A tryptophan on a short helix stood out in this binding site, with aromatic and aliphatic side chains gathered around it. The target was an SRPBCC domain-containing protein, and the binder a 65-residue minibinder with two helices.

Target: MELYTEIQINATPERLWRILTDFASYPQWNPFIRRASGKPEKGEQLEVYLQPEGAGGMTFQPRVLKAEPGRELRWRGHLLIPGLFDGEHIFIIEPLVAGGVRFIQREIVTGLLVPLFAQ

Starting binder: MSFEEKKAIAKYFYEKSREYARKNNSKDAKRVAKIYKVLYLAFLFLLTQSSFVENLAEYIEEEED

The two are predicted to dock like this:
């Protein structure tokens, strides 16, 4: 299962990269992330605590697969055990000729549970 | 599937997981509770991702005009 979202942002690639990789600030703008930490470097393991208001949460520990400053951030993690519900999260930053950037989010979700969520 | 539909489904799975967990005198009920918890956690993961780009974009533009 692949999900795709893009948006145009009036920012430089460098500014978007700085904010995207400031994991500790994620709780300031993401309503489901209560805590996030780690380094935006290939091979590093991040720690992210997800919790919506009024419900239980989970700790998610994705591994950074790629970190190309101003261009691409990619990480991969899994729910519970590998192969059950695995998510690869890909952020791509493309400068626009007219100024600003195209910010692309791709999600590649695989595993035994995926057919339940495809529709 | 809309963001609001995903929220409603996640809430349903969360509530069903808790409902079956309270039936602690049955191995079948415990297994059903775990299944709903896993479904809830999968939906929570998807829900977090569904609005990531928009929330980040809004944050960036609020800090810079």
């Amino acid at each position: 299962m692949e999900l795709y979202t893009e948006i145009q942002i009036n920012a430089t690639p460098e500014r978007l990269w700085r904010i995207l990789t400031d994991f500790a600030s994620y709780p300031q703008w993401n309503p489901f992330i209560r805590r996030a930490s780690g380094k935006p470097e290939k091979g590093e393991q991040l720690e992210v605590y997800l919790q919506p208001e009024g419900a239980g949460g989970m700790t998610f520990q994705p591994r950074v697969l790629k970190a190309e400053p101003g261009r691409e951030l990619r990480w991969r993690g899994h729910l519970l055990i590998p192969g059950l519900f695995d998510g690869e999260h890909i952020f791509i930053i493309e400068p626009l000729v007219a100024g600003g950037v195209r910010f692309i989010q791709r999600e590649i979700v695989t595993g035994l549970l995926v057919p339940l969520f495809a529709q | 599937m809309s963001f609001e539909e995903k929220k409603a489904i996640a809430k349903y799975f969360y509530e069903k997981s808790r409902e079956y967990a309270r039936k602690n005198n049955s191995k079948d009920a415990k297994r059903v509770a775990k299944i709903y918890k896993v479904l809830y956690l999968a939906f929570l993961f998807l829900l977090t991702q569904s609005s990531f780009v928009e929330n980040l974009a809004e944050y960036i533009e609020e800090e810079e005009d």

Every structure and binding outcome here was predicted, and none was measured.

The binder's second helix made most of the contacts, running from the target's Phe85 and Phe117 past that tryptophan, Trp29, to Ile9 and Ile19. Each step changed the reference, meaning the best design so far, and replacements were kept only when they improved on it.

In step 1, the V38A variant was predicted to bind about as strongly as the reference. On the second helix, the binder's Val38 had rested against the target's Leu80, while alanine only grazed Leu79, Leu80 and Leu113. That packing apparently mattered little, and valine stayed.

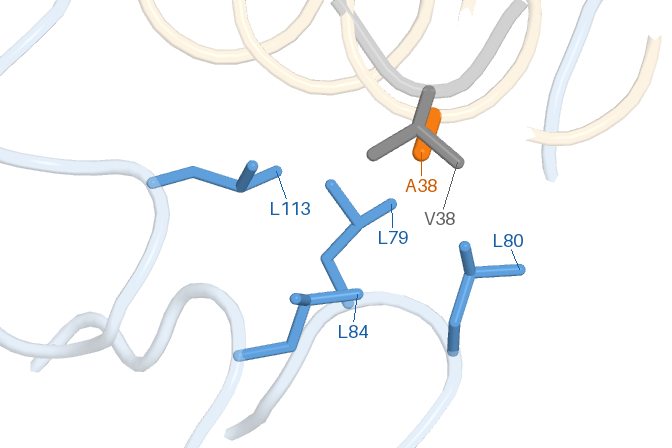
V38A near the target's Leu79, Leu80 and Leu113, with the old side chain gray, the new one orange and target residues blue. Dashes in these pictures mark polar contacts in a single prediction; the text goes by what most predictions agree on, which may be fewer bonds.

Step 2 combined F45I and E63I, which seemed to help predicted binding, and both were kept. At binder position 45, isoleucine still met the target's Phe60 and Phe85 but exchanged Gly87 for Met58. In the binder's tail, Ile63 packed against the target's Ile19 and formed a backbone hydrogen bond with Arg15, residues the glutamate had merely brushed. Either hydrophobic fit could have supplied the gain.

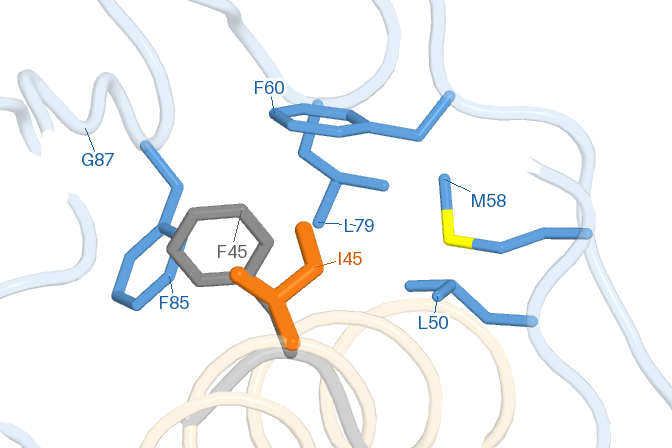
F45I among the target's Met58, Phe60 and Phe85.

In step 3, F52I was predicted to weaken binding and was dropped. The binder's Phe52, on the second helix, had lain among the target's Leu20, Tyr26, Trp29 and Phe91. Isoleucine reached only Trp29 and Pro31, suggesting that in this design it left the aromatic pocket underfilled.

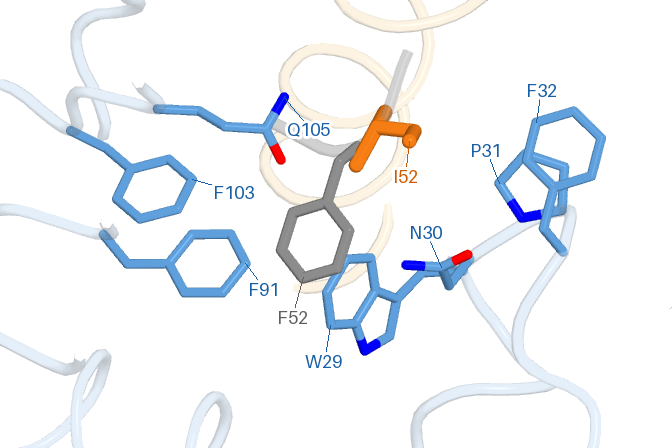
F52I beside the target's Trp29, Pro31 and Phe91.

Step 4 brought L41Q, I60L, E61G and E62R, and this variant's modelled binding was stronger, so it became the reference. The binder's Gln41 retained leucine's contacts with the target's Met58 and Leu79. At the helix end, Leu60 kept the target's Ile9 and Ile19 and added packing against Arg15. Binder position 61 still had no steady partner, and Arg62 just skimmed the target's Gln28. Removing acidic residues near the target's Arg15 offered no obvious advantage, and these small contact changes left the gain unexplained.

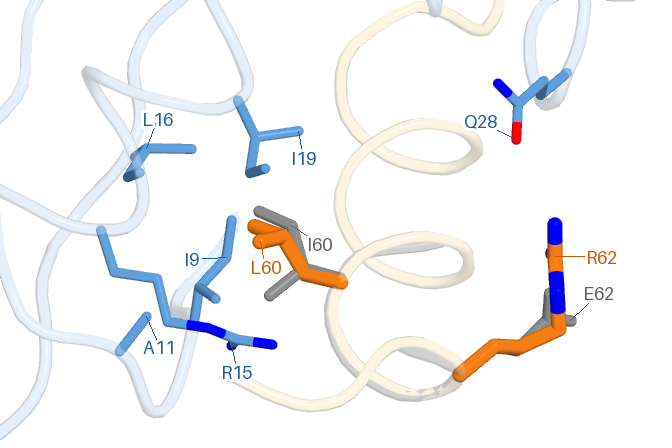
I60L and E62R near the target's Ile9, Arg15, Ile19 and Gln28.

In step 5, V38I, L44M and L47D together seemed to hurt predicted binding and were discarded. The binder's Ile38 gained packing on the target's Leu80, and Met44 preserved leucine's contacts with Leu50, Pro52 and Met58. Asp47, however, nearly lost the target's Phe32, which Leu47 had covered. A carboxylate is a poor partner for a phenyl face, making it the likeliest cause.

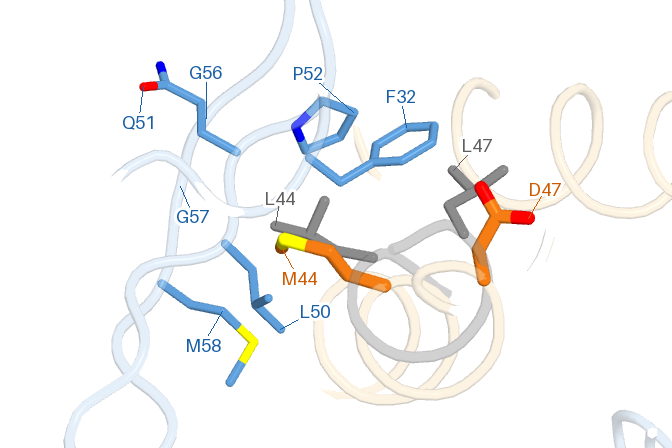
L44M and L47D by the target's Phe32, Leu50, Pro52 and Met58.

In step 6, Q49R was predicted to leave binding about unchanged and was not kept. Midway along the second helix, the binder's Gln49 had packed against the target's His89 and Glu107 and hydrogen-bonded to Gln105. Arginine still bonded to Gln105, gave up His89, reached Leu3 and formed a salt bridge with Glu107. The cost of stripping water from the charges may have offset their attraction.

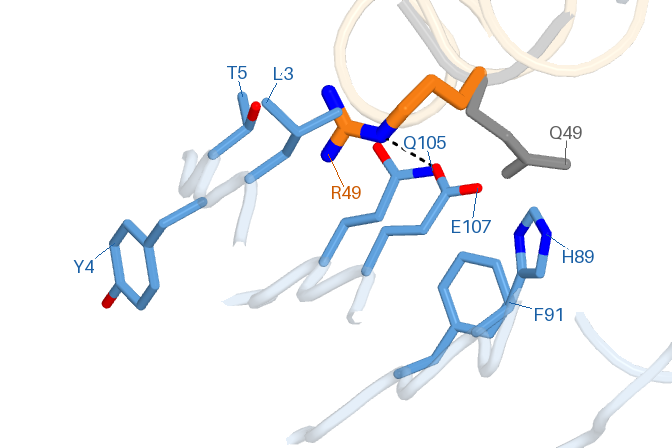
Q49R near the target's Leu3, His89, Gln105 and Glu107.

Step 7 introduced A42R, F52V, V53I and L56F, and predicted binding was far weaker, so the reference stood. The variant could not be placed reliably on the target, leaving only the old contacts as a guide. The binder's Ala42 had sat against the target's Phe85 and Phe117, Phe52 in the aromatic pocket, Val53 over Thr5 and Ile7, and Leu56 between Trp29 and Phe103. A buried charge, a cavity or crowding could each have contributed.

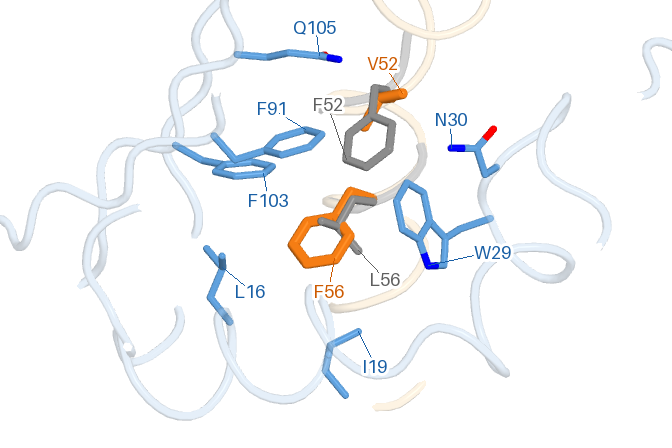
L56F and F52V with the target's Leu16, Trp29, Phe91 and Phe103.

In step 8, V38A, L44N and I63L seemed to hurt predicted binding badly and were rejected. Binder position 38 remained marginal, and alanine had been tolerated there before. The binder's Asn44 lost the target's Leu50 and put an amide against Pro52 and Met58, while Leu63 kept Ile19 but lost the backbone bond to Arg15. Polarity in the hydrophobic patch was a plausible, though unisolated, cause.

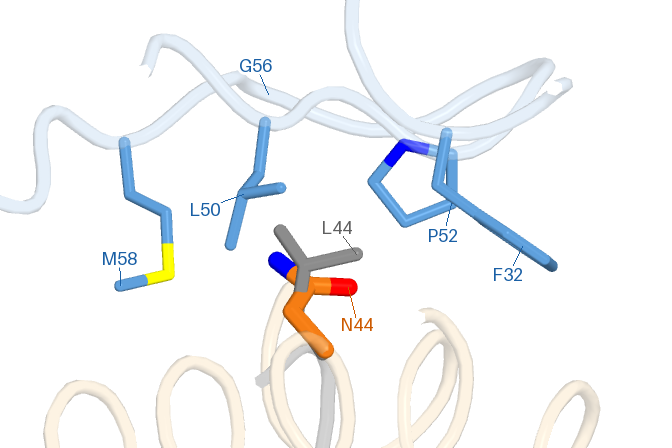
L44N beside the target's Leu50, Pro52 and Met58.

In step 9, A42K, L47W and Y59H were predicted to weaken binding greatly, and none was kept. The binder's Lys42 brought a long, charged chain against the target's Leu79, Phe85 and Phe117, and neighbouring Leu46 lost both phenylalanines, as if pushed away. The binder's Trp47 added the target's Pro52 to Phe32. Near the helix end, His59 retained only the target's Trp29, losing tyrosine's contacts with Ile19 and Gln28. As in step 7, suspicion fell partly on a large cation at position 42.

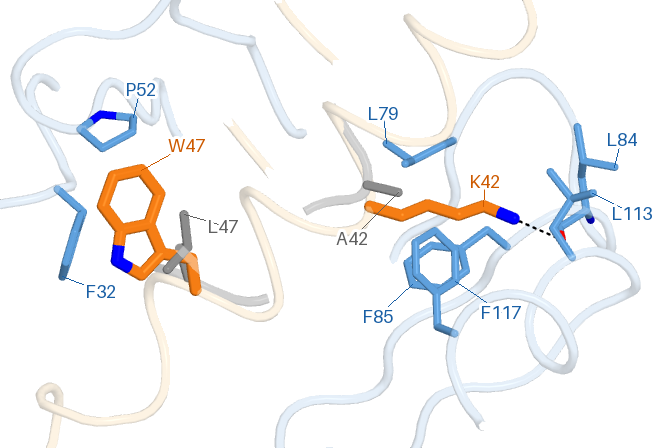
A42K and L47W with the target's Phe32, Pro52, Leu79, Phe85 and Phe117.

Step 10 paired Y14L with Y59I, and modelled binding was weaker than in the reference, which stayed. On the first helix, the binder's Tyr14 had covered the target's Ala55 and Gly56, but leucine reached only Ala55. The binder's Ile59 held the target's Trp29 but lost Ile19 and Gln28. Both shorter side chains appeared to leave surface uncovered.

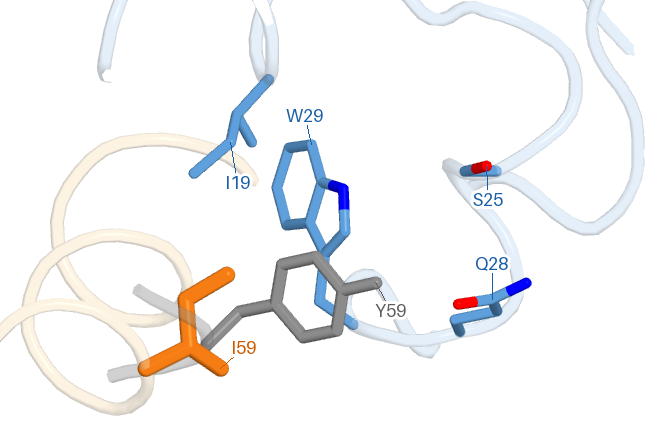
Y59I near the target's Ile19, Gln28 and Trp29.

In step 11, Y59F seemed to do little to predicted binding, and tyrosine remained. Phenylalanine preserved the packing against the target's Ile19, Gln28 and Trp29 and lost only the hydrogen bond to Gln28. The hydroxyl therefore looked dispensable.

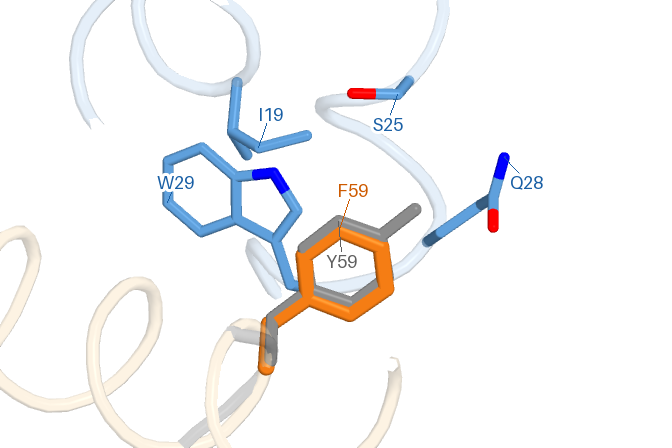
Y59F alongside the target's Ile19, Gln28 and Trp29.

In step 12, F52I was tried again, was predicted to strengthen binding, and was kept. This time isoleucine retained the target's Tyr26, Trp29 and Phe91 and exchanged Leu20 for Ile33 and Trp75. The binder's Lys6 also gained a salt bridge with the target's Glu107. Only the step 4 replacements separated this variant from that of step 3, so they may have let the helix settle differently. The same replacement could thus have opposite effects in different backgrounds.

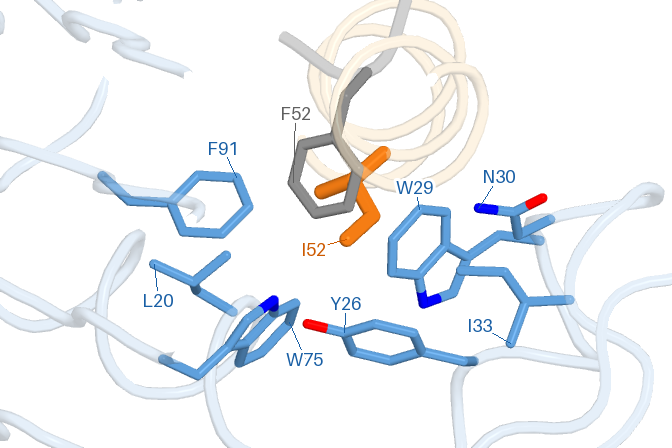
F52I among the target's Tyr26, Trp29, Ile33, Trp75 and Phe91.

Step 13 made K6Y and Y14L on the first helix, giving far weaker predicted binding, and both were dropped. The binder's Tyr6 only brushed the target's Leu3, forfeiting the salt bridge with Glu107. Leu14 lost both packing and a hydrogen bond to the target's Gly56. Glycine leaves its backbone accessible, which probably suited tyrosine's flat ring and hydroxyl, although Y14L was never tested alone.

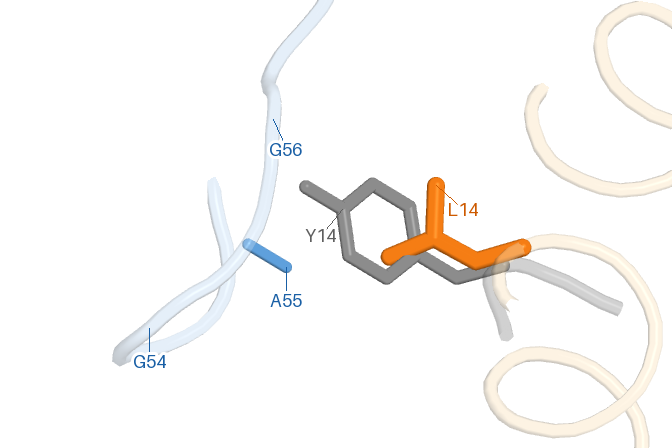
Y14L at the target's Gly54, Ala55 and Gly56.

In step 14, Y59K and D65N seemed to help predicted binding and were carried forward. The binder's Lys59 lost the bond to the target's Gln28 but, unlike histidine or isoleucine, still spanned Ile19 and Trp29, presumably with its long hydrocarbon stem. The terminal residue shifted from grazing the target's Arg15 to grazing Gln8. The binder's Gly61 and Ile63 now formed backbone hydrogen bonds with the target's Asn10 and Gln8, respectively. This strand-like pairing may have explained the gain.

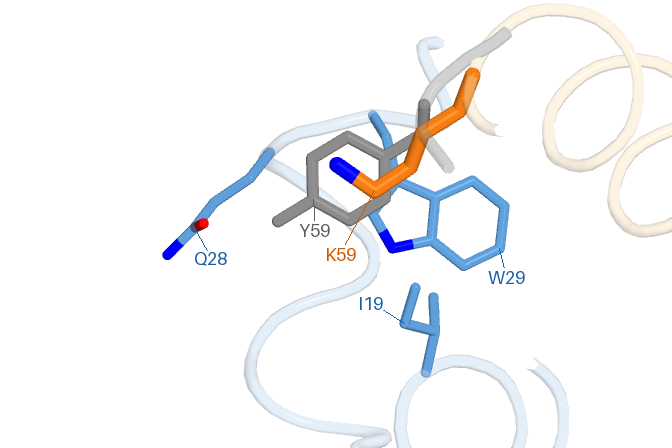
Y59K by the target's Ile19, Gln28 and Trp29.

In step 15, V32I, K37Y and L47I were predicted to leave binding much the same and were not adopted. Binder position 32 stayed clear of the target, and Tyr37 reached it only faintly, at Gly56 and Gly57. The binder's Ile47 covered the target's Phe32 as leucine had, consistent with a conservative hydrophobic exchange.

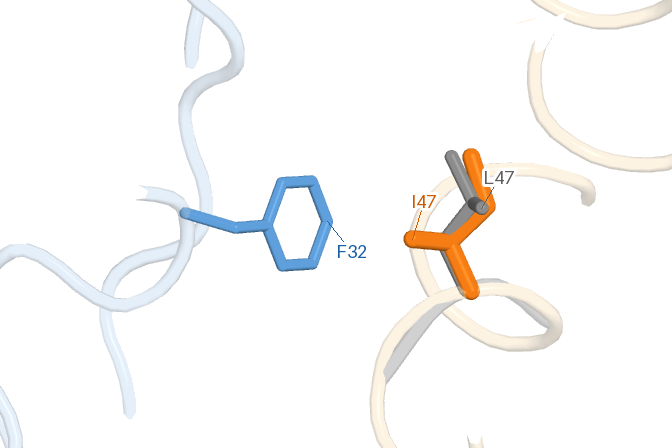
L47I against the target's Phe32.

In step 16, the L60V variant was computed to bind about as well as the reference, so leucine stayed. Valine kept the target's Ile9 but lost Ala11 and Ile19. The binder's Leu56 meanwhile exchanged the target's Phe103 for Leu16 and Leu20, perhaps compensating.

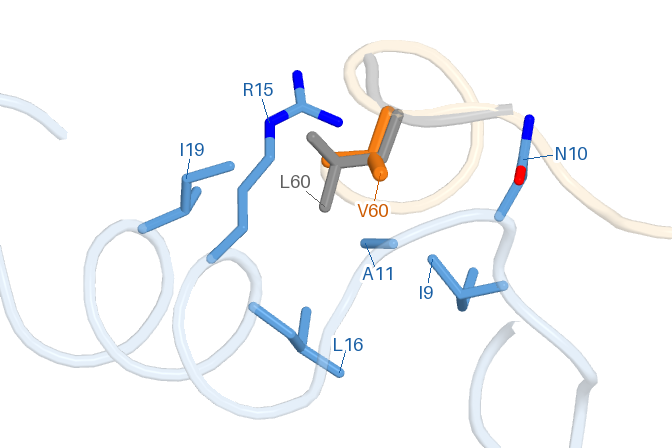
L60V near the target's Ile9, Ala11 and Ile19.

Step 17 combined T48I, Q49G and N55M on the second helix, which seemed to help predicted binding, and all were kept. The binder's Ile48 added the target's Phe60 to threonine's contacts with Leu50 and His89, and Met55 added Pro31 to asparagine's Trp29 and Asn30. Gly49 surrendered glutamine's packing and its hydrogen bonds to the backbone of the target's Ile90 and Arg106. The binder's Lys7 also gained a salt bridge with the target's Glu53. Better hydrophobic coverage may have outweighed the lost bonds, but no replacement was isolated.

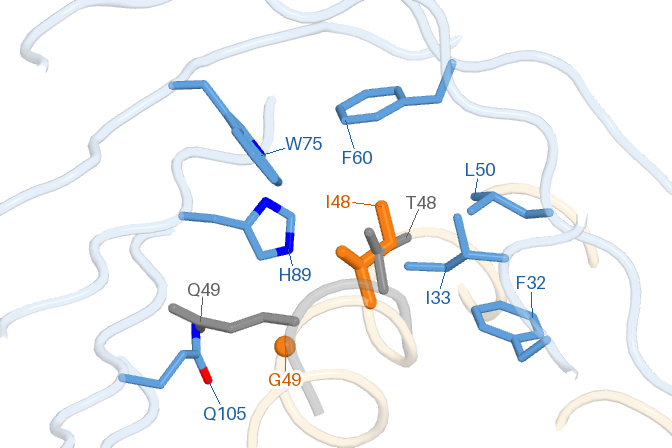
T48I and Q49G near the target's Leu50, Phe60, His89 and Gln105.

This design was the best overall, with a confidently modelled interface and far stronger predicted binding than the start.

Final binder: MSFEEKKAIAKYFYEKSREYARKNNSKDAKRVAKIYKVLYQAFLILLIGSSIVEMLAEKLGRIEN

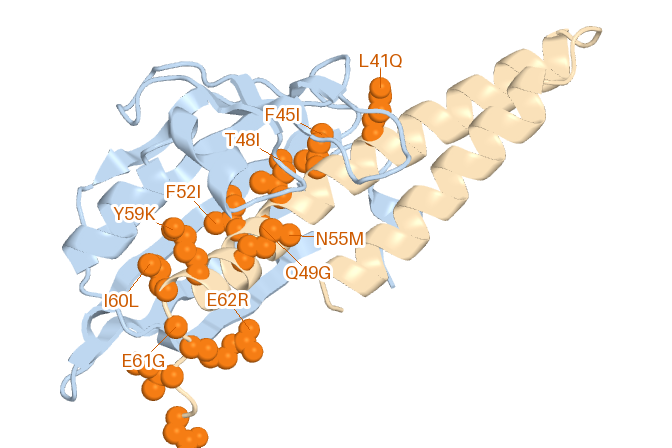
The final complex, with the target pale blue, the binder pale orange and side chains that differ from the start as orange spheres.

The predictions favored a largely hydrophobic second helix. The binder's small Ala42 and its Leu46 suited the target's Phe85 and Phe117, aliphatic residues at 44, 45 and 48 covered the patch around Leu50, Met58 and Phe60, and leucine or isoleucine at 47 covered Phe32. Around the target's Trp29, they favored Met55, Leu56, a residue at 59 long enough to reach Ile19 too, and isoleucine or phenylalanine at 52, depending on background. At the margins, the favored design had Tyr14 over the target's Gly56, first-helix lysines near Glu53, and a tail paired with Gln8 and Asn10. Binder positions 38, 49 and 60 tolerated some variation. The features to avoid, each seen only alongside other replacements, were a large cation at 42, asparagine at 44, aspartate at 47 and leucine at 14.